Fitting a nanobody to a Serratia DUF1493 protein

A surface that mixes acidic, basic and oily side chains poses an awkward chemical problem: a binder has to follow its shape while compensating any charge it takes out of water. The helices and loops at this site on a DUF1493 family protein from Serratia present just such a mixture.

The target sequence is: MDDIDNAVFKLIQEHSPYGDKRPITKETDFRSDLRMIWEDVNDMMGEYFEKFHIEPGEYELVTYFPKQQPLRPILHLFGVAKAEPPPKLTAGMLVESAKAGRWLY

The starting nanobody is: QVQLQESGGGLVQSGGSLRLSCAASRNTYIIKSWGWYRQAPGNQRELVASISSDGTKLYVDSVKGRFTISRDIAENTVYLQMNSLNPEDTAVYYCKGSLRIGGKLEFYWGKGTQVTVSS

The two are predicted to dock like this:
């Protein structure tokens, strides 16, 4: 792993609720593997963009961690709105964007 | 307005050295966070080295041990010392500066300088 991989993984580990008990790989998904919530990921991504000087472009956390809408559960009950699972946000995406200097996704 | 100017590019034989400089315009904010990027024909621009505001330096593996990033805060300038050059280092090199203004992270790019390494 190069310096950039290690530096990004270190940042992720500092925000992980598991600390060093769960190693970070490029496939690590912040929601499912680290069980991070919106506020934790928001804090980490803010630090990430600043530390690695990454142009955020079209990045929005809501793409990966949608907030609940008041009517969404009712619409799901009646089958009117079928929720697609949100896209994954992974450590590999952070590494590749840091190498590019801009958010790639 | 912040404007960045690269210098020091040129033609050099394999095994040679070059020193790139990038200075921010006068009468502007002091930039402490810098990066060097390069773009070879047909490729996307990619990071080469960076220096964070706290002085932490990061290098991609292909240049580690051969290139050194440094800065002179008083001169508002970043440098890239490039040793043991090989033809795969041929690219346009760009400096990037960043700083926080009013709570927002701002980014500035230089216009680029050509580095050509012949065999």
């Amino acid at each position: 792993m190069d310096d950039i991989d290690n530096a990004v993984f270190k940042l992720i580990q500092e925000h992980s609720p598991y600390g060093d008990k769960r190693p970070i790989t490029k496939e690590t998904d912040f929601r499912s593997d680290l069980r991070m919530i919106w506020e934790d990921v928001n804090d980490m991504m803010g630090e990430y963009f600043e530390k690695f000087h990454i142009e955020p472009g079209e990045y929005e956390l809501v793409t990966y961690f949608p907030k609940q809408q008041p009517l969404r559960p009712i619409l799901h009950l009646f089958g009117v709105a079928k929720a697609e699972p949100p896209p994954k946000l992974t450590a590999g995406m952070l590494v590749e964007s840091a190498k590019a200097g801009r958010w790639l996704y | 307005q912040v404007q960045l100017q690269e210098s020091g590019g040129g033609l050099v034989q394999s095994g040679g050295s070059l020193r790139l400089s990038c200075a921010a315009s006068r009468n502007t904010y002091i930039i402490k966070s810098w990066g060097w990027y390069r773009q070879a024909p047909g490729n996307q621009r990619e990071l080469v080295a960076s220096i964070s505001s706290d002085g932490t330096k990061l290098y991609v593996d292909s240049v580690k041990g051969r290139f050194t990033i440094s800065r002179d805060i008083a001169e508002n300038t970043v440098y890239l010392q490039m040793n043991s050059l090989n033809p795969e280092d041929t690219a346009v090199y760009y400096c990037k500066g960043s700083l926080r203004i009013g709570g927002k992270l701002e980014f500035y790019w230089g216009k680029g300088t050509q580095v050509t390494v012949s065999s």

Every structure and effect on binding here comes from a computer prediction, and none is measured. Numbering runs sequentially along each chain, without an antibody scheme. Each design makes one mutation in the baseline, the best nanobody so far, and only improvements carry forward.

Problem: True or false: L to P at position 58 weakens predicted binding.

Solution: False; predicted binding is roughly equal, so the baseline stays. In the binder's CDR2 loop, leucine rests against target A7 and F52, whereas proline meets target D3 and I4. Elsewhere, hydrogen bonds to target H53 appear and one to target R102 disappears, so the changes may cancel.

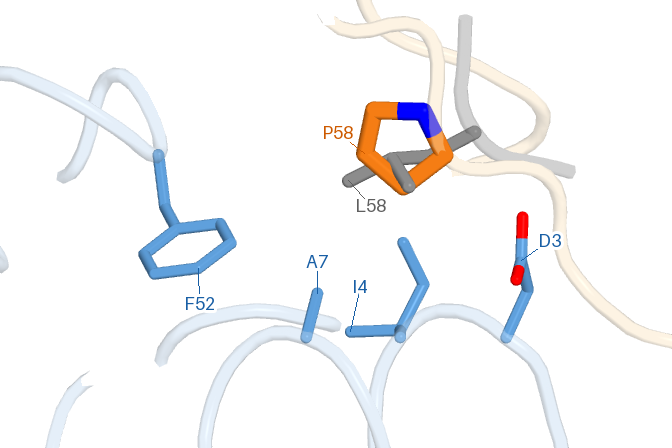
L to P at position 58, with the old side chain gray, the new one orange, and target D3, I4, A7 and F52 blue. The close-ups each come from a single predicted structure, whose polar contacts are dashed; the text follows the consensus of the predictions, so the two can differ.

Problem: Does R to Y at position 100 improve binding, or is it a liability?

Solution: It's a predicted liability. The arginine, in CDR3, forms a salt bridge with target E50. Tyrosine cannot pair charges this way, but the design has no reliable binding pose, leaving the cause uncertain.

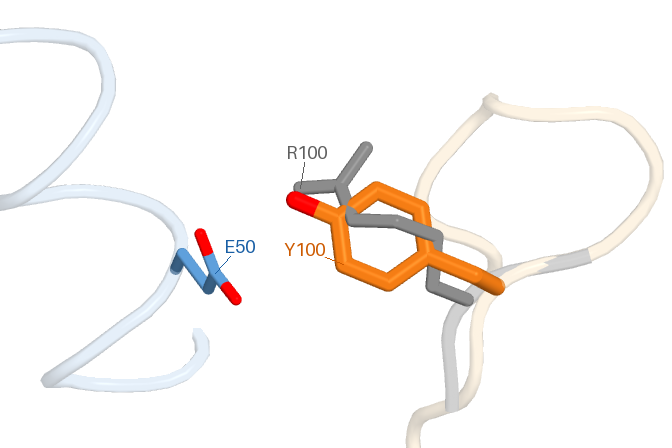
R to Y at position 100, beside target E50.

Problem: Predict how F to S at position 107 shifts affinity.

Solution: Downward; predicted affinity drops sharply. This CDR3 phenylalanine lies against target H53, I54, E55 and P56. Small, polar serine probably cannot cover that loop, and no dependable pose emerges.

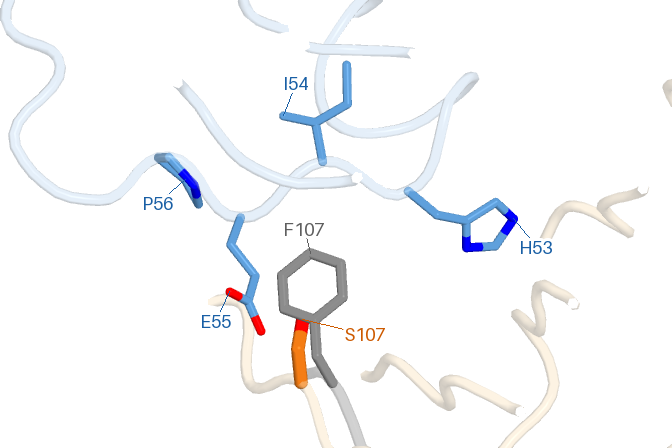
F to S at position 107, with target H53 through P56.

Problem: True or false: F to W at position 107 loosens binding.

Solution: True, modelled binding is far weaker, and the nanobody cannot be placed with confidence. Tryptophan is also aromatic, so its larger ring may simply fit the target's H53 to P56 loop poorly.

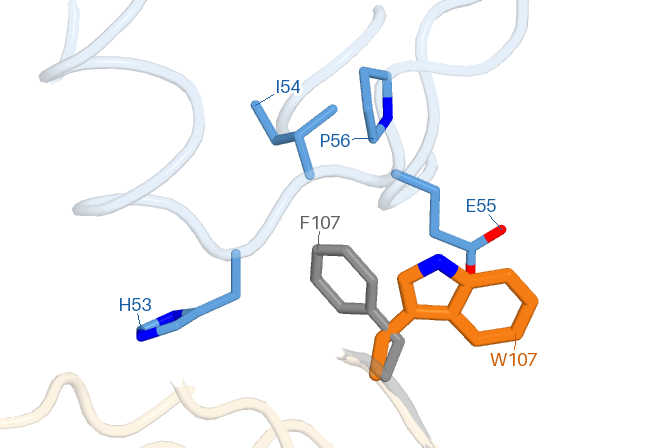
F to W at position 107, with target H53 through P56.

Problem: Does R to T at position 100 help binding or hurt it?

Solution: Neither; it's predicted to be neutral, and arginine stays. Threonine only grazes target E50, while binder S33 gains a hydrogen bond to target H53. The original salt bridge appears dispensable.

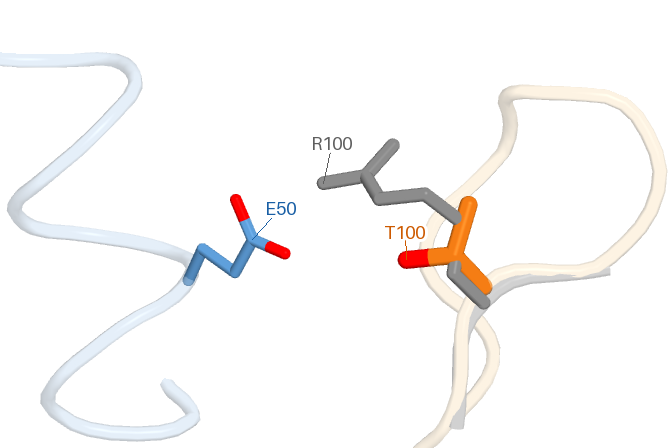
R to T at position 100, beside target E50.

Problem: Predict which way T to E at position 56 moves affinity.

Solution: Upward; predicted affinity rises, and this design becomes the baseline. The CDR2 threonine has no consistent partner, but glutamate forms a salt bridge with target K51. Its reach and negative charge plausibly outweigh the loss of binder Q44's hydrogen bond to target R102.

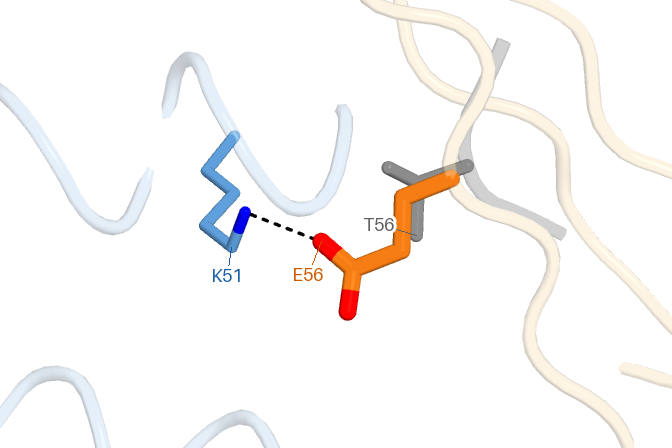
T to E at position 56, beside target K51.

Problem: True or false: with L to G at position 58, the design binds less tightly than the baseline.

Solution: True, it is expected to bind less tightly. Leucine now contacts target D3, I4, A7 and F52, while glycine merely brushes the first two. With no side chain, it probably leaves this largely nonpolar patch uncovered.

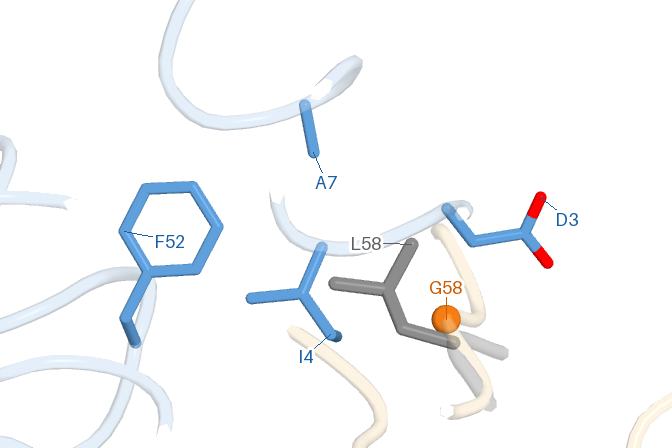
L to G at position 58, with target D3, I4, A7 and F52.

Problem: Is L to G at position 105 an improvement or a liability?

Solution: It's a liability for predicted binding. The CDR3 leucine sits against target F49 and E50, and glycine keeps no lasting contact, suggesting that the hydrocarbon bulk matters. Binder L58 also loses touch with target D3, which now lies near the like charge of binder D61.

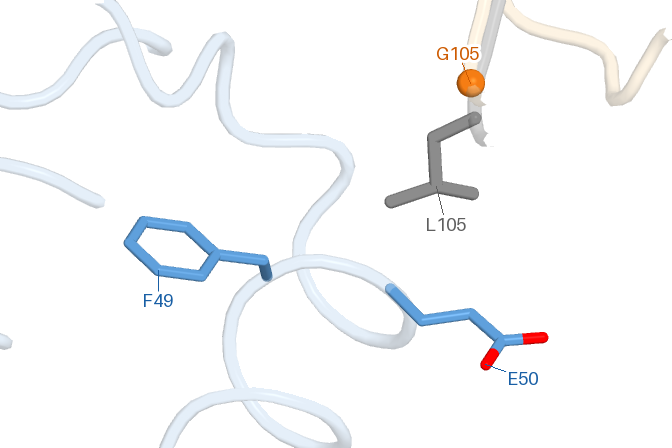
L to G at position 105, with target F49 and E50.

Problem: Predict how L to P at position 58 shifts affinity now that the binder carries E56.

Solution: Upward; computed affinity rises, and proline joins the baseline. It keeps contact with target D3 and I4 but gives up A7 and F52. Meanwhile, binder S52 settles against target K51, binder D54 forms a salt bridge to that lysine, and binder E56 adds one to target K10. Proline's rigid ring may position the now more acidic loop, which would explain why the same mutation is neutral without the glutamate.

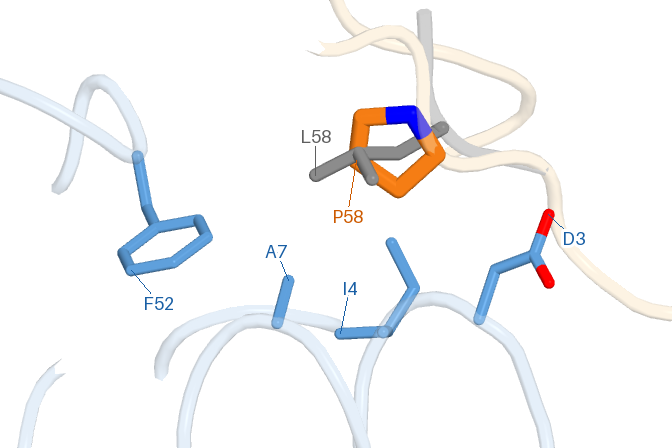
L to P at position 58, with target D3, I4, A7 and F52.

Problem: True or false: Y to R at position 59 weakens binding.

Solution: True, predicted binding is much weaker, with no trustworthy pose. This CDR2 tyrosine hydrogen bonds to target D3 through its backbone. Arginine could do the same in principle, so that contact doesn't explain the loss.

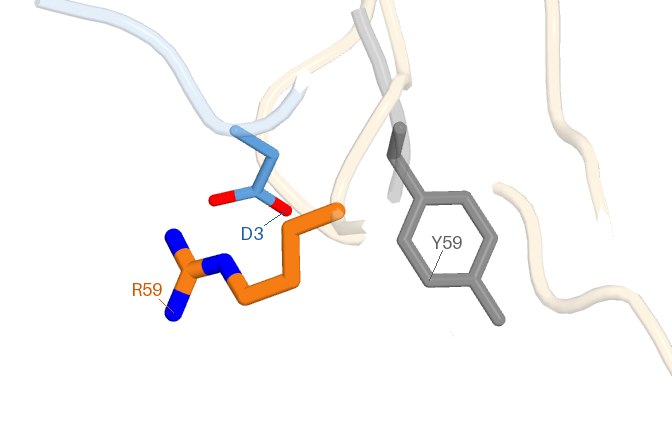
Y to R at position 59, overlaid on the baseline pose beside target D3.

Problem: Does E to Q at position 56 strengthen binding or undermine it?

Solution: It undermines modelled binding. Salt bridges to target K10 and K51 give way to glancing contacts with those lysines and target A7, and binder S98 loses its packing against target H53. Glutamine is about the size of glutamate, which points to charge as the useful feature.

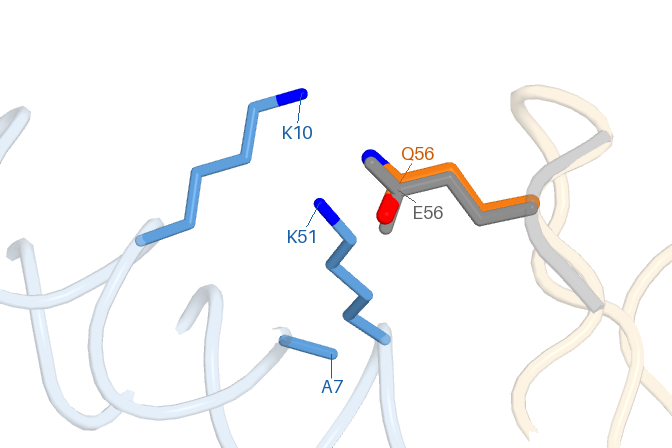
E to Q at position 56, with target A7, K10 and K51.

Problem: Predict the effect of S to E at position 98 on affinity.

Solution: Predicted affinity falls steeply, and the pose becomes uncertain. The small CDR3 serine tucks against target H53. Glutamate may crowd that spot or be repelled by target E50.

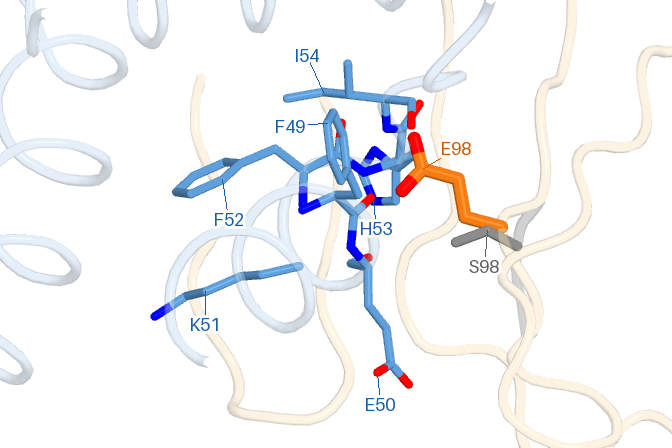
S to E at position 98, overlaid on the baseline pose with target F49 through I54.

Problem: True or false: F to I at position 107 reduces affinity.

Solution: True, computed affinity is far lower, without a convincing pose. Isoleucine is oily but branched, suggesting that the target's H53 to P56 loop needs phenylalanine's flat shape as well as its nonpolar character.

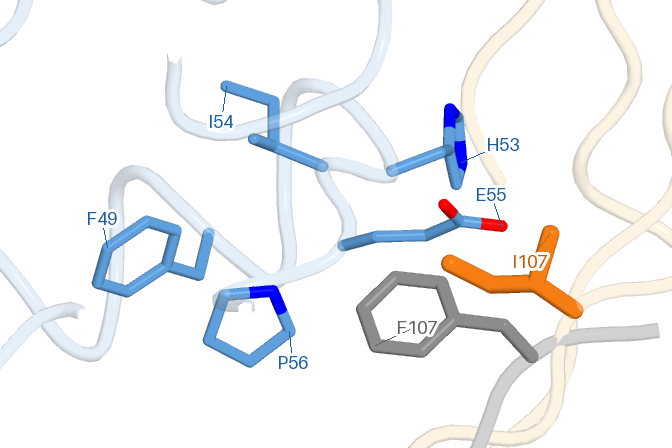
F to I at position 107, with target F49 and H53 through P56.

Problem: Does R to F at position 100 improve binding, or is it a liability?

Solution: Neither; predicted binding is about the same, so the baseline keeps arginine. Phenylalanine leans against target E50, and that packing apparently serves as well as the salt bridge.

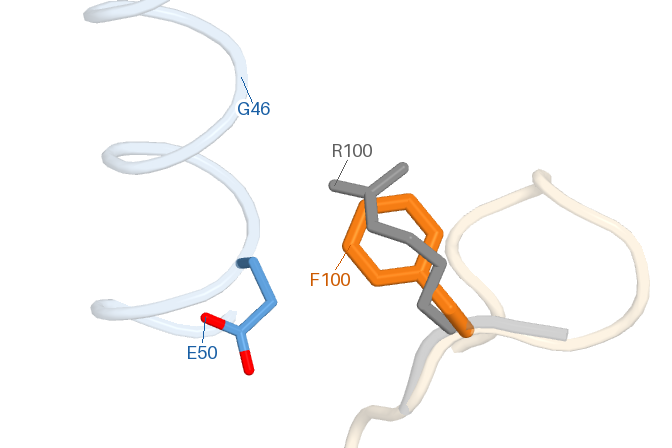
R to F at position 100, with target G46 and E50.

Problem: Predict where F to K at position 107 takes affinity.

Solution: Downward; a large drop is expected, and no reliable pose is found. A flexible, charged chain seems a poor substitute for the ring against target H53 through P56, even with acidic E55 in that stretch.

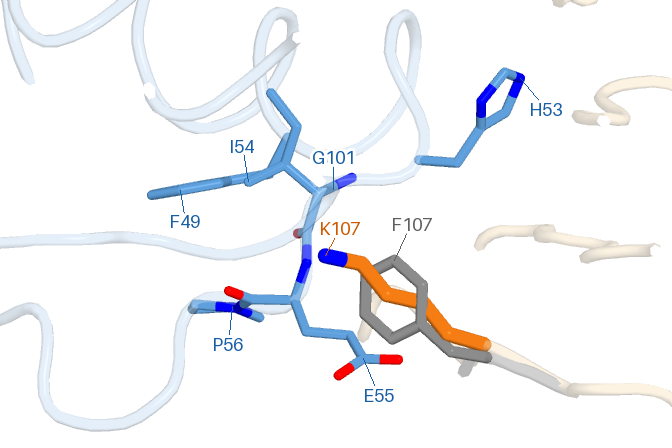
F to K at position 107, overlaid on the baseline pose with target F49, H53 through P56 and G101.

Problem: True or false: R to P at position 100 makes binding less tight.

Solution: True, modelled binding weakens. Proline trades the salt bridge for packing against target E50, and binder S98 stops packing against target H53. Since threonine and phenylalanine are tolerated, proline's backbone constraint is a likelier cause than the missing charge.

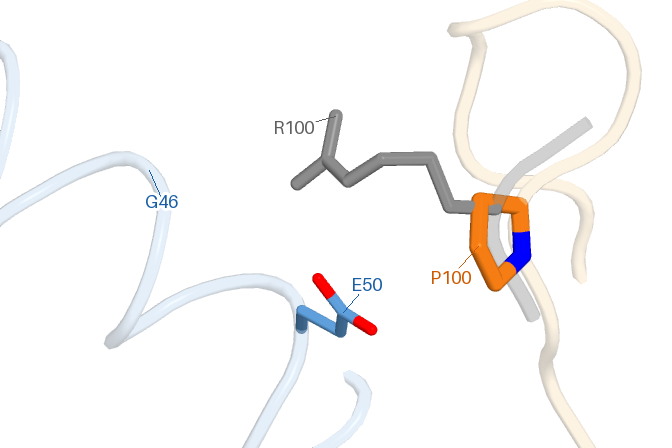
R to P at position 100, with target G46 and E50.

Problem: Is G to S at position 35 a help or a hindrance?

Solution: It's a severe hindrance to predicted binding, and the pose is unresolved. This CDR1 glycine just skims target H53, so there may be no room for even a small side chain.

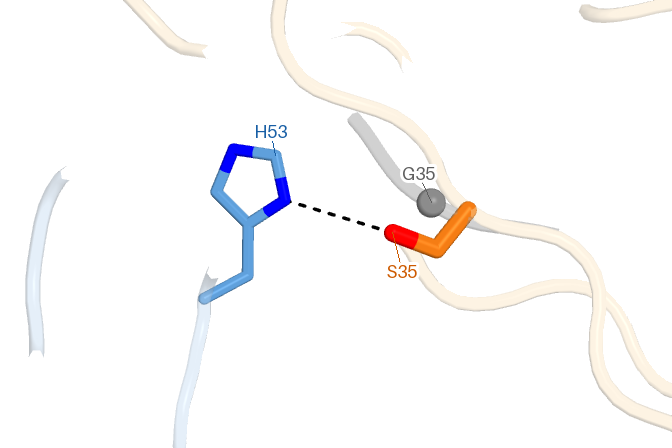
G to S at position 35, beside target H53.

Problem: Predict the direction in which L to G at position 99 shifts affinity.

Solution: Upward; predicted affinity rises greatly, making this the baseline. The CDR3 leucine has no stable target contact, and glycine only grazes target E50. Elsewhere, binder S33 now packs against target K51 and hydrogen bonds to its backbone, while binder E56 gains contact with target A7 and loses its bridge to target K10. The benefit looks indirect: less bulk or more backbone freedom may let the loops settle better.

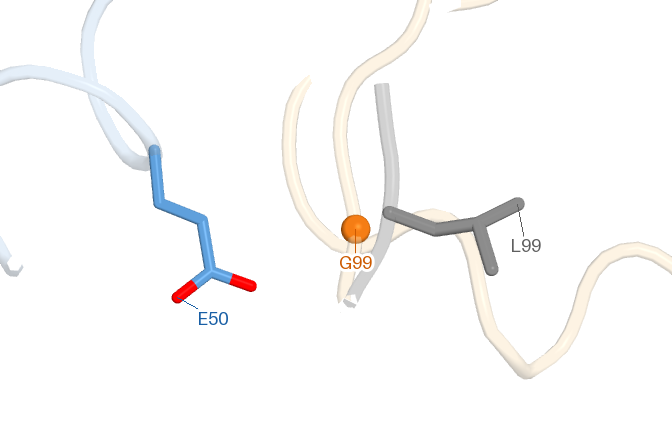
L to G at position 99, beside target E50.

Problem: True or false: P to M at position 58 weakens binding.

Solution: True, predicted binding is far weaker, so proline stays. Methionine keeps proline's contacts with target D3, I4 and A7 and adds F52. However, binder S33 loses its hold on target K51, and binder Y37 no longer packs against target H53. Proline's value may lie in how it seats the rest of the interface.

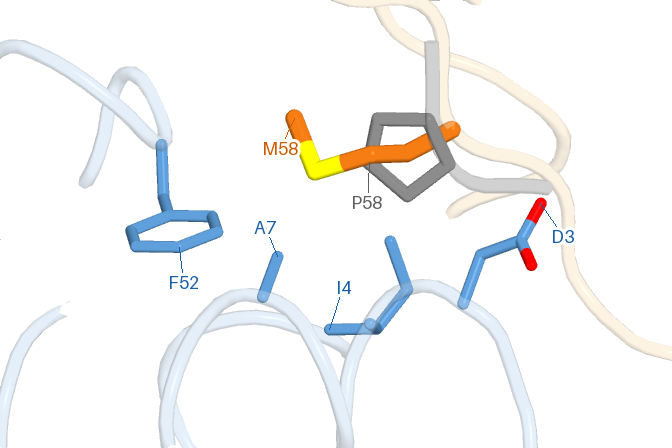
P to M at position 58, with target D3, I4, A7 and F52.

The best design overall combines T to E at position 56, L to P at position 58 and L to G at position 99. Its interface is confidently modelled, and it is predicted to bind far better than the starting nanobody.

Its sequence is: QVQLQESGGGLVQSGGSLRLSCAASRNTYIIKSWGWYRQAPGNQRELVASISSDGEKPYVDSVKGRFTISRDIAENTVYLQMNSLNPEDTAVYYCKGSGRIGGKLEFYWGKGTQVTVSS

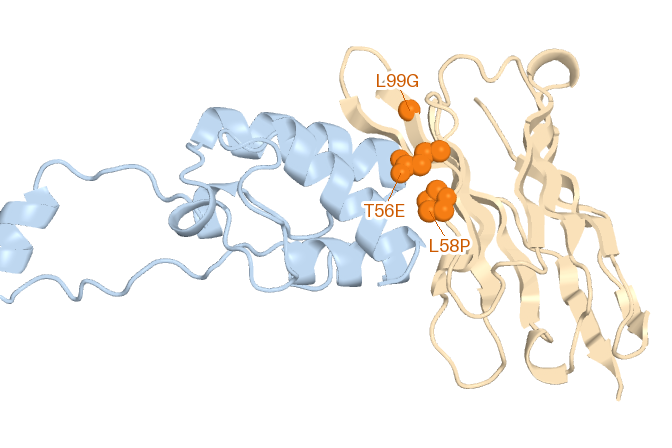
The final complex, with the target pale blue, the binder pale orange and the mutated side chains as orange spheres.

The predictions favor a binder that fits closely around target H53 and its loop. That means phenylalanine at binder position 107 and small residues at 35 and 98, supported by leucine at 105 against target F49 and E50. Binder Y37, L47, K64, K96 and W109 also contact the target, though no mutation tests them.

Facing target K51, the predictions favor a negative charge at binder position 56, together with proline at 58. They prefer glycine to leucine at binder position 99, and accept arginine, threonine or phenylalanine at 100. In the binder, they argue against tyrosine or proline at 100, glycine or methionine at 58, arginine at 59, and replacing F107 with anything tried here, whether smaller, larger, branched or charged.